Side-chain changes in a minibinder against a TF-B3 domain-containing protein

The target was a TF-B3 domain-containing protein from Camelineae.

Target sequence: MVDTELYPDKPFDADSPWNILITLTPSDIGLSNMITFPKEIVENKMLPFLPDNFIGYLDFFDFDTEVVTTLTVKEDADGNFQFHGWSMVLQRKNYKTGDIIGFWSDAYNSRFNFQLLMIA

Starting minibinder sequence: RRDAERAVRIIAHQLAMADFMFRLVRRDNSPEAREFRRHYRRLSREAERYLADGADADDGLARARALMKEFSDLQPLFAKFIKSRR

Backbone model:
């Protein structure tokens, strides 16, 4: 398999298996008050970094606004994670469907960091 | 025991995320990109040494915690780079 799309002079590859990239859907921007992470991302890129005493909420630090927001975590029937409280993030920054947000674990601060990487 | 194995997984994943960030920054000539690359290069070598044999040392957990802090400190540098491109 040849893959040259990940080299520095190219846009982000949203399908890359070694990053946490979320492309915002209409539901993520609407009145649902939640953002959904696919099961595969959660299992491979989030669960290994949750504390042993995880109790259903996570801190998210927004590098664009420098604000921490605590989101409540619920698992749906398909194993996807819904992070509730997302409207607080939407109030601080204008996002659009198709925007790509990068999320990265920060084990030292026991949180996830995120930043808007690409505008639709 | 379990703590050491968990630390290894965390450092390996942090390094993989840093490698991804580096691919986005690699050829940029901005001050933000140069600062990121300087810290990334040193951190990458230290993380690779830790993963190779540092986790078994008596101070392995302390080294892992120090690496976690350095990976955490790398993220503001990447964020500055992303903002500078807008």
């Amino acid at each position: 398999m040849v893959d040259t799309e990940l080299y520095p002079d190219k846009p982000f590859d949203a399908d890359s298996p070694w990053n946490i990239l979320i492309t915002l859907t209409p539901s993520d921007i609407g009145l649902s008050n939640m953002i959904t992470f696919p099961k595969e991302i959660v299992e491979n890129k989030m669960l290994p970094f949750l504390p042993d005493n995880f109790i259903g909420y996570l801190d998210f630090f927004d590098f664009d606004t420098e604000v921490v927001t605590t989101l409540t975590v619920k698992e749906d029937a398909d194993g996807n994670f819904q992070f509730h409280g997302w409207s607080m993030v939407l109030q601080r920054k204008n996002y659009k469907t198709g925007d790509i947000i990068g999320f990265w674990s920060d084990a030292y601060n026991s949180r996830f960091n995120f930043q808007l990487l690409m505008i639709a | 025991r379990r703590d050491a194995e968990r630390a290894v997984r965390i450092i390996a994943h942090q390094l993989a995320m840093a490698d991804f960030m580096f691919r986005l920054v690699r050829r940029d000539n901005s001050p933000e990109a140069r600062e990121f690359r300087r810290h990334y290069r040193r951190l990458s070598r230290e993380a690779e040494r830790y993963l190779a044999d540092g986790a078994d040392a008596d101070d392995g957990l302390a080294r892992a915690r120090a690496l976690m802090k350095e990976f955490s400190d790398l993220q503001p540098l990447f964020a500055k780079f992303i903002k500078s491109r807008r």

All structures were generated by a model, and the effects on binding were predicted from those structures rather than measured.

The first step made R65L+A79P in the binder's third helix. R65 had packed against target Y108, while A79 lay on target F63 and formed a backbone hydrogen bond to Q115. Computed binding fell steeply, and the model could not place the variant reliably. Proline may have distorted the helix, but the two changes could not be separated. The starting design remained the parent.

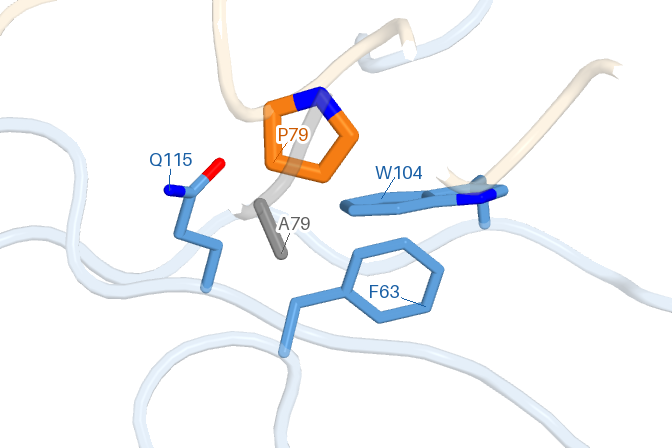
A79P near target F63, W104 and Q115, with the old side chain gray, the new one orange and target residues blue. Throughout, dashed lines are the polar contacts of just the one model drawn; a bond that most other predictions lack is treated as absent in the text.

Further along that helix, K83M replaced a lysine that hydrogen-bonded to the backbone of target F63. Computed binding went far down, leaving no dependable model of the complex. Methionine has similar length but lacks the amino group, so loss of that hydrogen bond was a plausible cause.

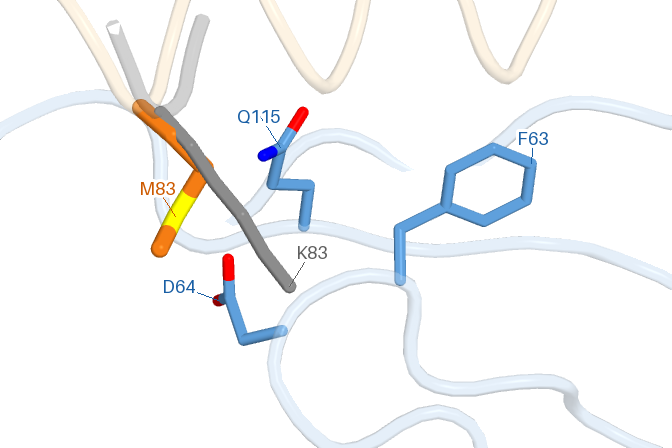
K83M beside target F63, D64 and Q115.

R86E changed the binder's terminal residue, which formed a salt bridge with target D64, hydrogen-bonded to the L116 backbone and lay near the like-charged K93. The result was a large drop in computed binding and an uncertain placement. Glutamate might have suited K93, but repulsion from D64 probably mattered more.

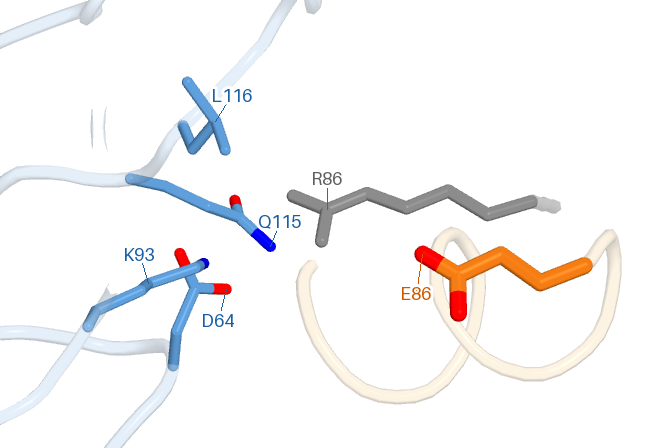
R86E among target D64, K93, Q115 and L116.

The next step combined R27Q+K83I. R27, in a binder loop, had rested on target P8, and K83 supplied the hydrogen bond to the F63 backbone. Computed binding dropped sharply, with no well-defined complex. Like methionine, isoleucine has no side-chain donor, which again suggested a need for one at position 83, although R27Q may have contributed.

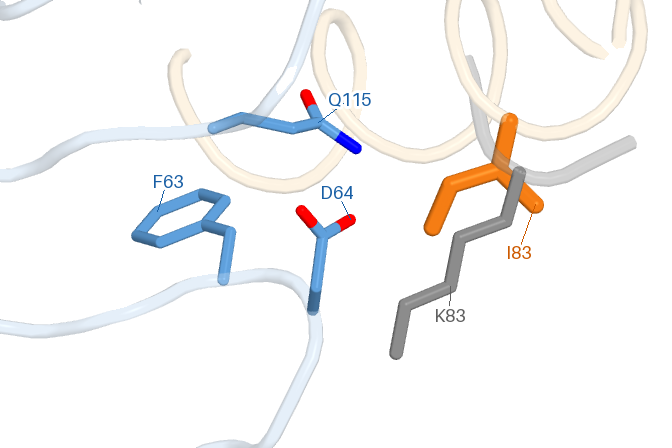
K83I with target F63, D64 and Q115.

In the first helix, H13F replaced a histidine packed against target K45 and F49. Computed binding went up. The phenylalanine kept those contacts and reached target W18, while binder F20 gained packing on W104. A larger, nonpolar ring probably fitted better among the aromatic residues and the hydrocarbon stem of the lysine. This variant became the parent.

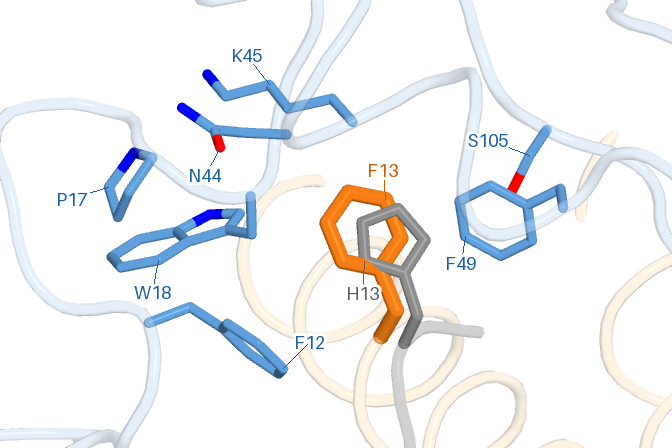
H13F near target W18, K45 and F49.

M17S+R23H altered two more positions on that helix. M17 had packed on target W104 and S105, whereas R23 had no consistent partner on the target. Computed binding stayed about level. The short serine only grazed target W18, and the histidine packed on F12. A gain at one position may have offset a loss at the other, or both may have mattered little. Neither change was kept.

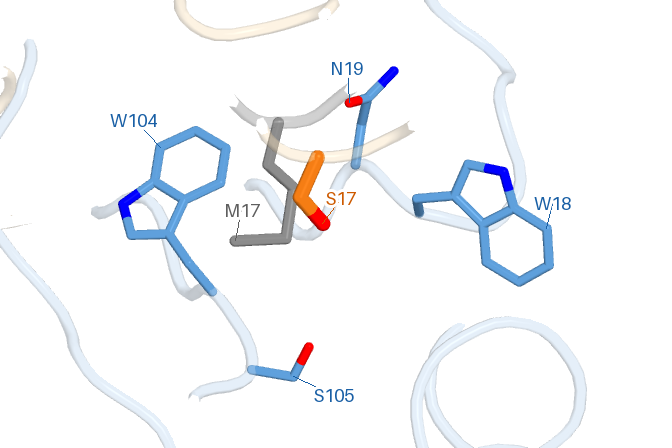
M17S beside target W18, N19, W104 and S105.

F20A removed a first-helix ring that packed on target W18, N19 and W104. Computed binding went down, and the binder shifted. The alanine touched target P17, and binder F13, A16 and M17 found new contacts with N19 or F12, but F13 and A16 left W18, and M21 left W104. The ring had probably helped seat the helix against these tryptophans. The parent was retained.

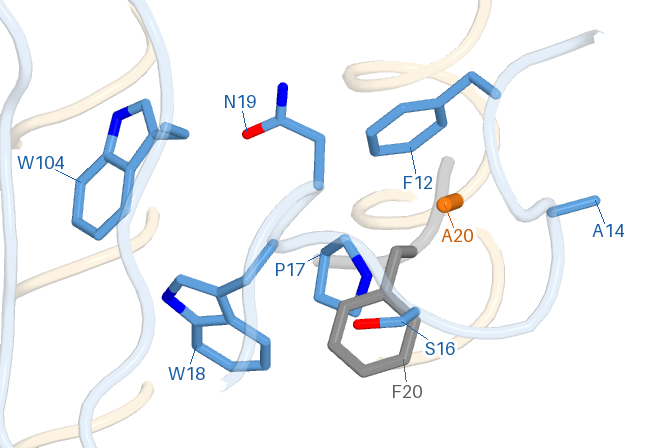
F20A near target P17, W18, N19 and W104.

M17Q exchanged the methionine lying on target W104 and S105 for a polar residue of similar length. This raised computed binding. Glutamine still packed on W104 and added hydrogen bonds to the backbone and side chain of S105. The site seemed to reward a side chain that combined reach with a polar tip, and the change was carried forward alongside H13F.

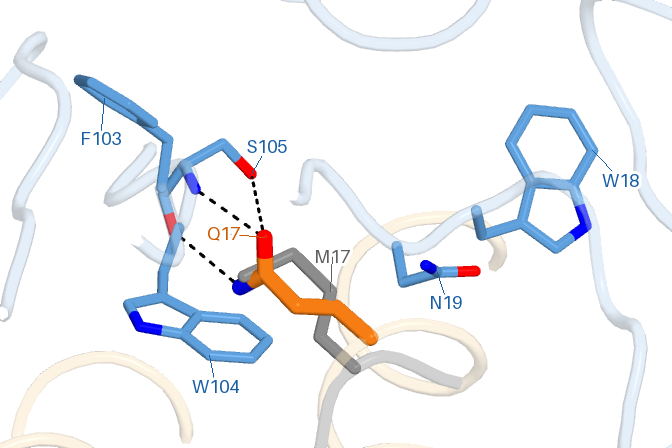
M17Q with target N19, W104 and S105.

I10L substituted an isomer for the first-helix isoleucine that packed on target F49. Computed binding was essentially unchanged. Leucine made the same contact, and binder Q14 gained packing on target A107. Either branched hydrophobic residue apparently served to cover F49, and the parent kept its isoleucine.

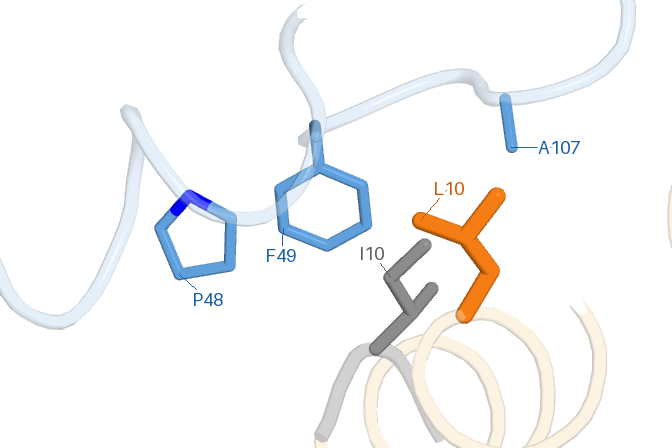
I10L beside target P48, F49 and A107.

Back in the third helix, Q75R replaced a glutamine that packed on target F63 and hydrogen-bonded to N113 and the S105 backbone. A steep fall in computed binding followed, and the binder's position became uncertain. Arginine is longer and charged and, unlike an amide, cannot accept hydrogen bonds through its side chain, so it probably could not reproduce this arrangement.

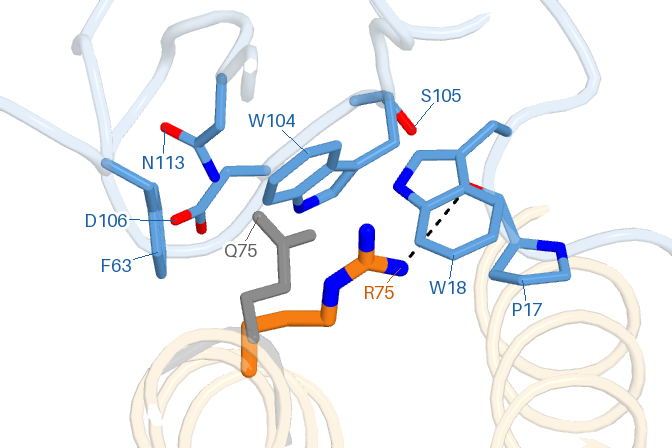
Q75R among target F63, W104, S105 and N113.

A79H put a ring in place of the alanine that lay on target F63 and made a backbone hydrogen bond to Q115. Computed binding went down heavily, with no trustworthy placement. Since the binder's backbone approached the target closely here, there was probably little room for more than a methyl group. The parent stood.

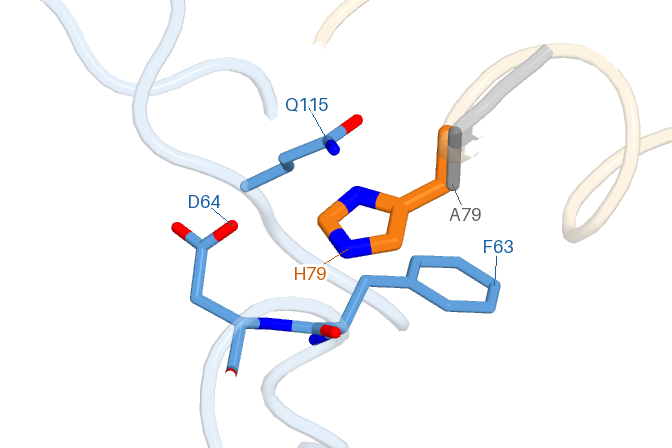
A79H laid onto the parent's pose, with target F63, D64 and Q115.

R6K+Q14Y changed two residues in the first helix. R6 had hydrogen-bonded to the backbone of target P48, F49 and L50, and Q14 to the backbone and side chain of S105. Computed binding rose greatly. The lysine kept the L50 bond and formed a salt bridge with target D52. The tyrosine packed on F49, S105 and A107, preserved the S105 hydrogen bonds and added one to the A107 backbone.

The binder also shifted. Its F13 gained target D13, A14 and N19, while its I82 lost L117. Binder Q17 gave up W104 and the S105 backbone, and now packed on target P17 and hydrogen-bonded to N19. Tyrosine's pairing of a ring with a hydroxyl plausibly suited this partly hydrophobic, partly polar site, but neither change was tested alone and the credit could not be divided. Both entered the new parent.

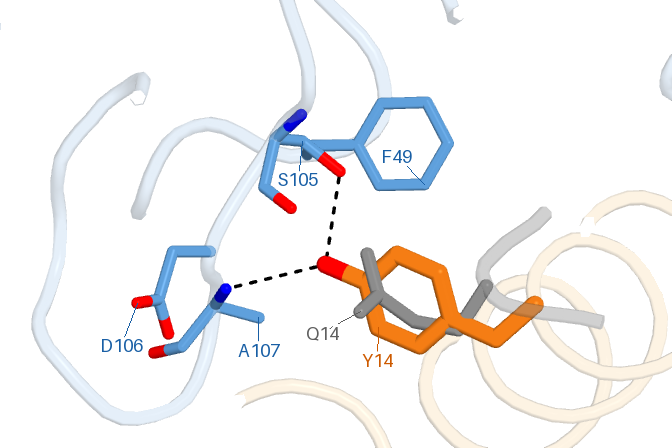
Q14Y near target F49, S105, D106 and A107.

K6V+A79N involved both contacting helices. K6 held the bond to the target L50 backbone and the salt bridge with D52, and A79 still met F63 and Q115. Computed binding fell far below that of the parent, and no convincing complex emerged. Valine could make neither of the lysine's polar interactions, and asparagine may have crowded position 79, as histidine seemed to. Either could have accounted for the loss.

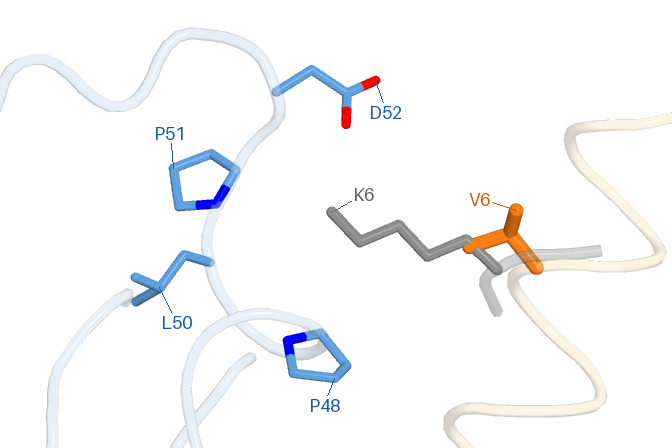
K6V laid onto the parent's pose, with target P48, L50, P51 and D52.

R23N changed the first-helix arginine that had no lasting contact with the target. Computed binding nevertheless went far down. Asparagine made no lasting contact either. Elsewhere, binder F13 lost target D13 and A14, while binder Q17 and Q75 gained hydrogen bonds to the P17 backbone and W104, respectively. These contacts did not explain so large a loss, particularly as histidine had been tolerated here alongside M17S in an earlier parent. The arginine was kept.

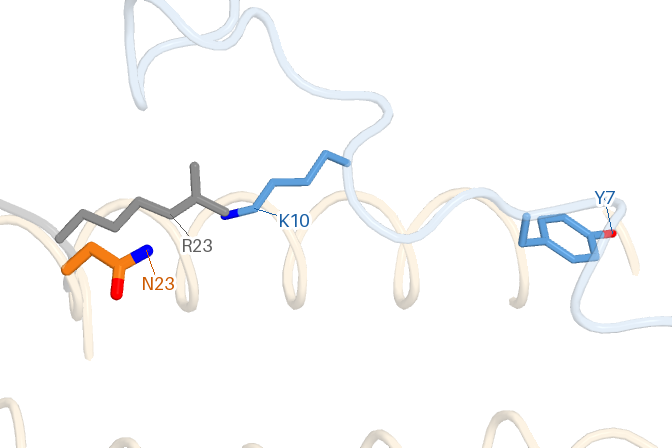
R23N with target Y7 and K10.

F20W enlarged the binder ring that by then lay along the target loop of A14, D15, S16 and P17. It lowered computed binding severely. The binder moved, and the tryptophan packed on target F12, D13 and N19 instead. Binder F13 traded D13 and A14 for W18, and Q17 gained a hydrogen bond to the W18 backbone. Together with F20A, this suggested a preference for phenylalanine's size, since both smaller and larger residues displaced the binder. The parent was unchanged.

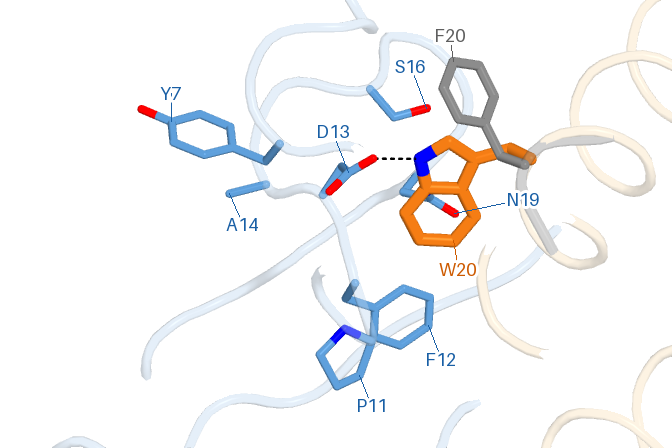
F20W near target F12, D13, A14, S16 and N19.

Q17A shortened the binder glutamine that packed on target P17 and hydrogen-bonded to N19. The fall in computed binding was large. Alanine still touched P17 but could not bond to N19, and binder F13 lost target D13, A14 and K45. In this arrangement the amide probably helped hold the first helix in place. Serine had been tolerated earlier, but with R23H and before the binder shifted, so the requirement may have depended on context. Glutamine stayed.

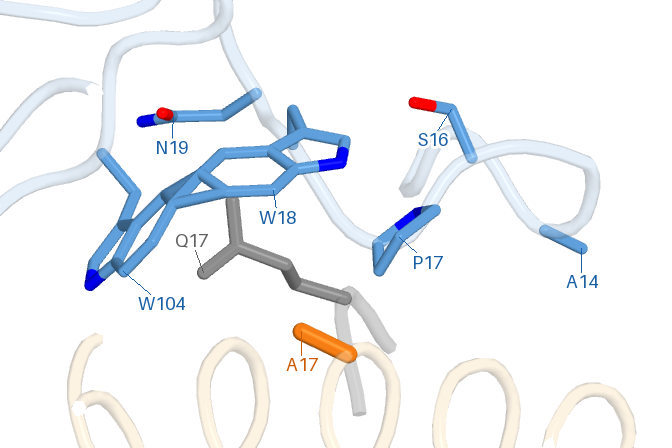
Q17A beside target P17, W18, N19 and W104.

In the third helix, I82F replaced an isoleucine packed on target W18 and Q115. Computed binding went down sharply. Phenylalanine retained both contacts and added L117, but the binder shifted and its F13 lost target D13, A14 and K45. The extra bulk may have bought local packing at the expense of the first helix's fit, and the change was dropped.

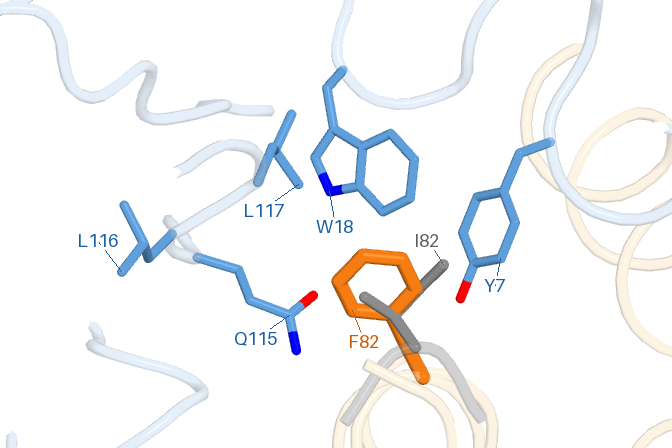
I82F with target W18, Q115, L116 and L117.

The best design overall was therefore the parent carrying R6K+H13F+Q14Y+M17Q. Its computed binding was far above that of the starting design, and its interface was predicted with confidence.

Final minibinder sequence: RRDAEKAVRIIAFYLAQADFMFRLVRRDNSPEAREFRRHYRRLSREAERYLADGADADDGLARARALMKEFSDLQPLFAKFIKSRR

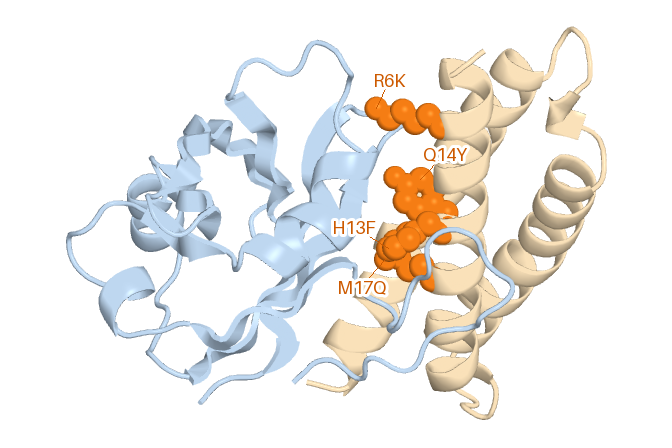
The final complex, with the target pale blue, the binder pale orange and side chains that differ from the start shown as orange spheres.

Against this target, the predictions favored a first helix that combined aromatic packing with well-placed polar groups. Phenylalanine at binder position 13 covered target K45, F49 and the loop from F12 to A14, while phenylalanine at 20 lay along A14 to P17. Glutamine at 17 reached target N19, and either isoleucine or leucine at 10 covered F49. Lysine at 6, engaging target L50 and D52, and tyrosine at 14, engaging F49, S105 and A107, were favored as a pair.

On the third helix and its tail, the predictions favored the original residues: an amide at 75 for target S105 and N113, alanine at 79 against F63, isoleucine at 82 against W18 and Q115, and a positive charge at 86 for D64. Lysine was also preferred at 83, although its hydrogen bond was not among the final contacts. Binder R65, M68 and K69 packed on target Y108, and S72 bonded to D106 and N109, but none was varied alone. The changes to avoid, by these predictions, were added bulk at 20, 75, 79 or 82, alanine at 17 or 20, hydrophobic residues at 83, charge reversal at 86 and, for reasons the contacts left unclear, asparagine at 23.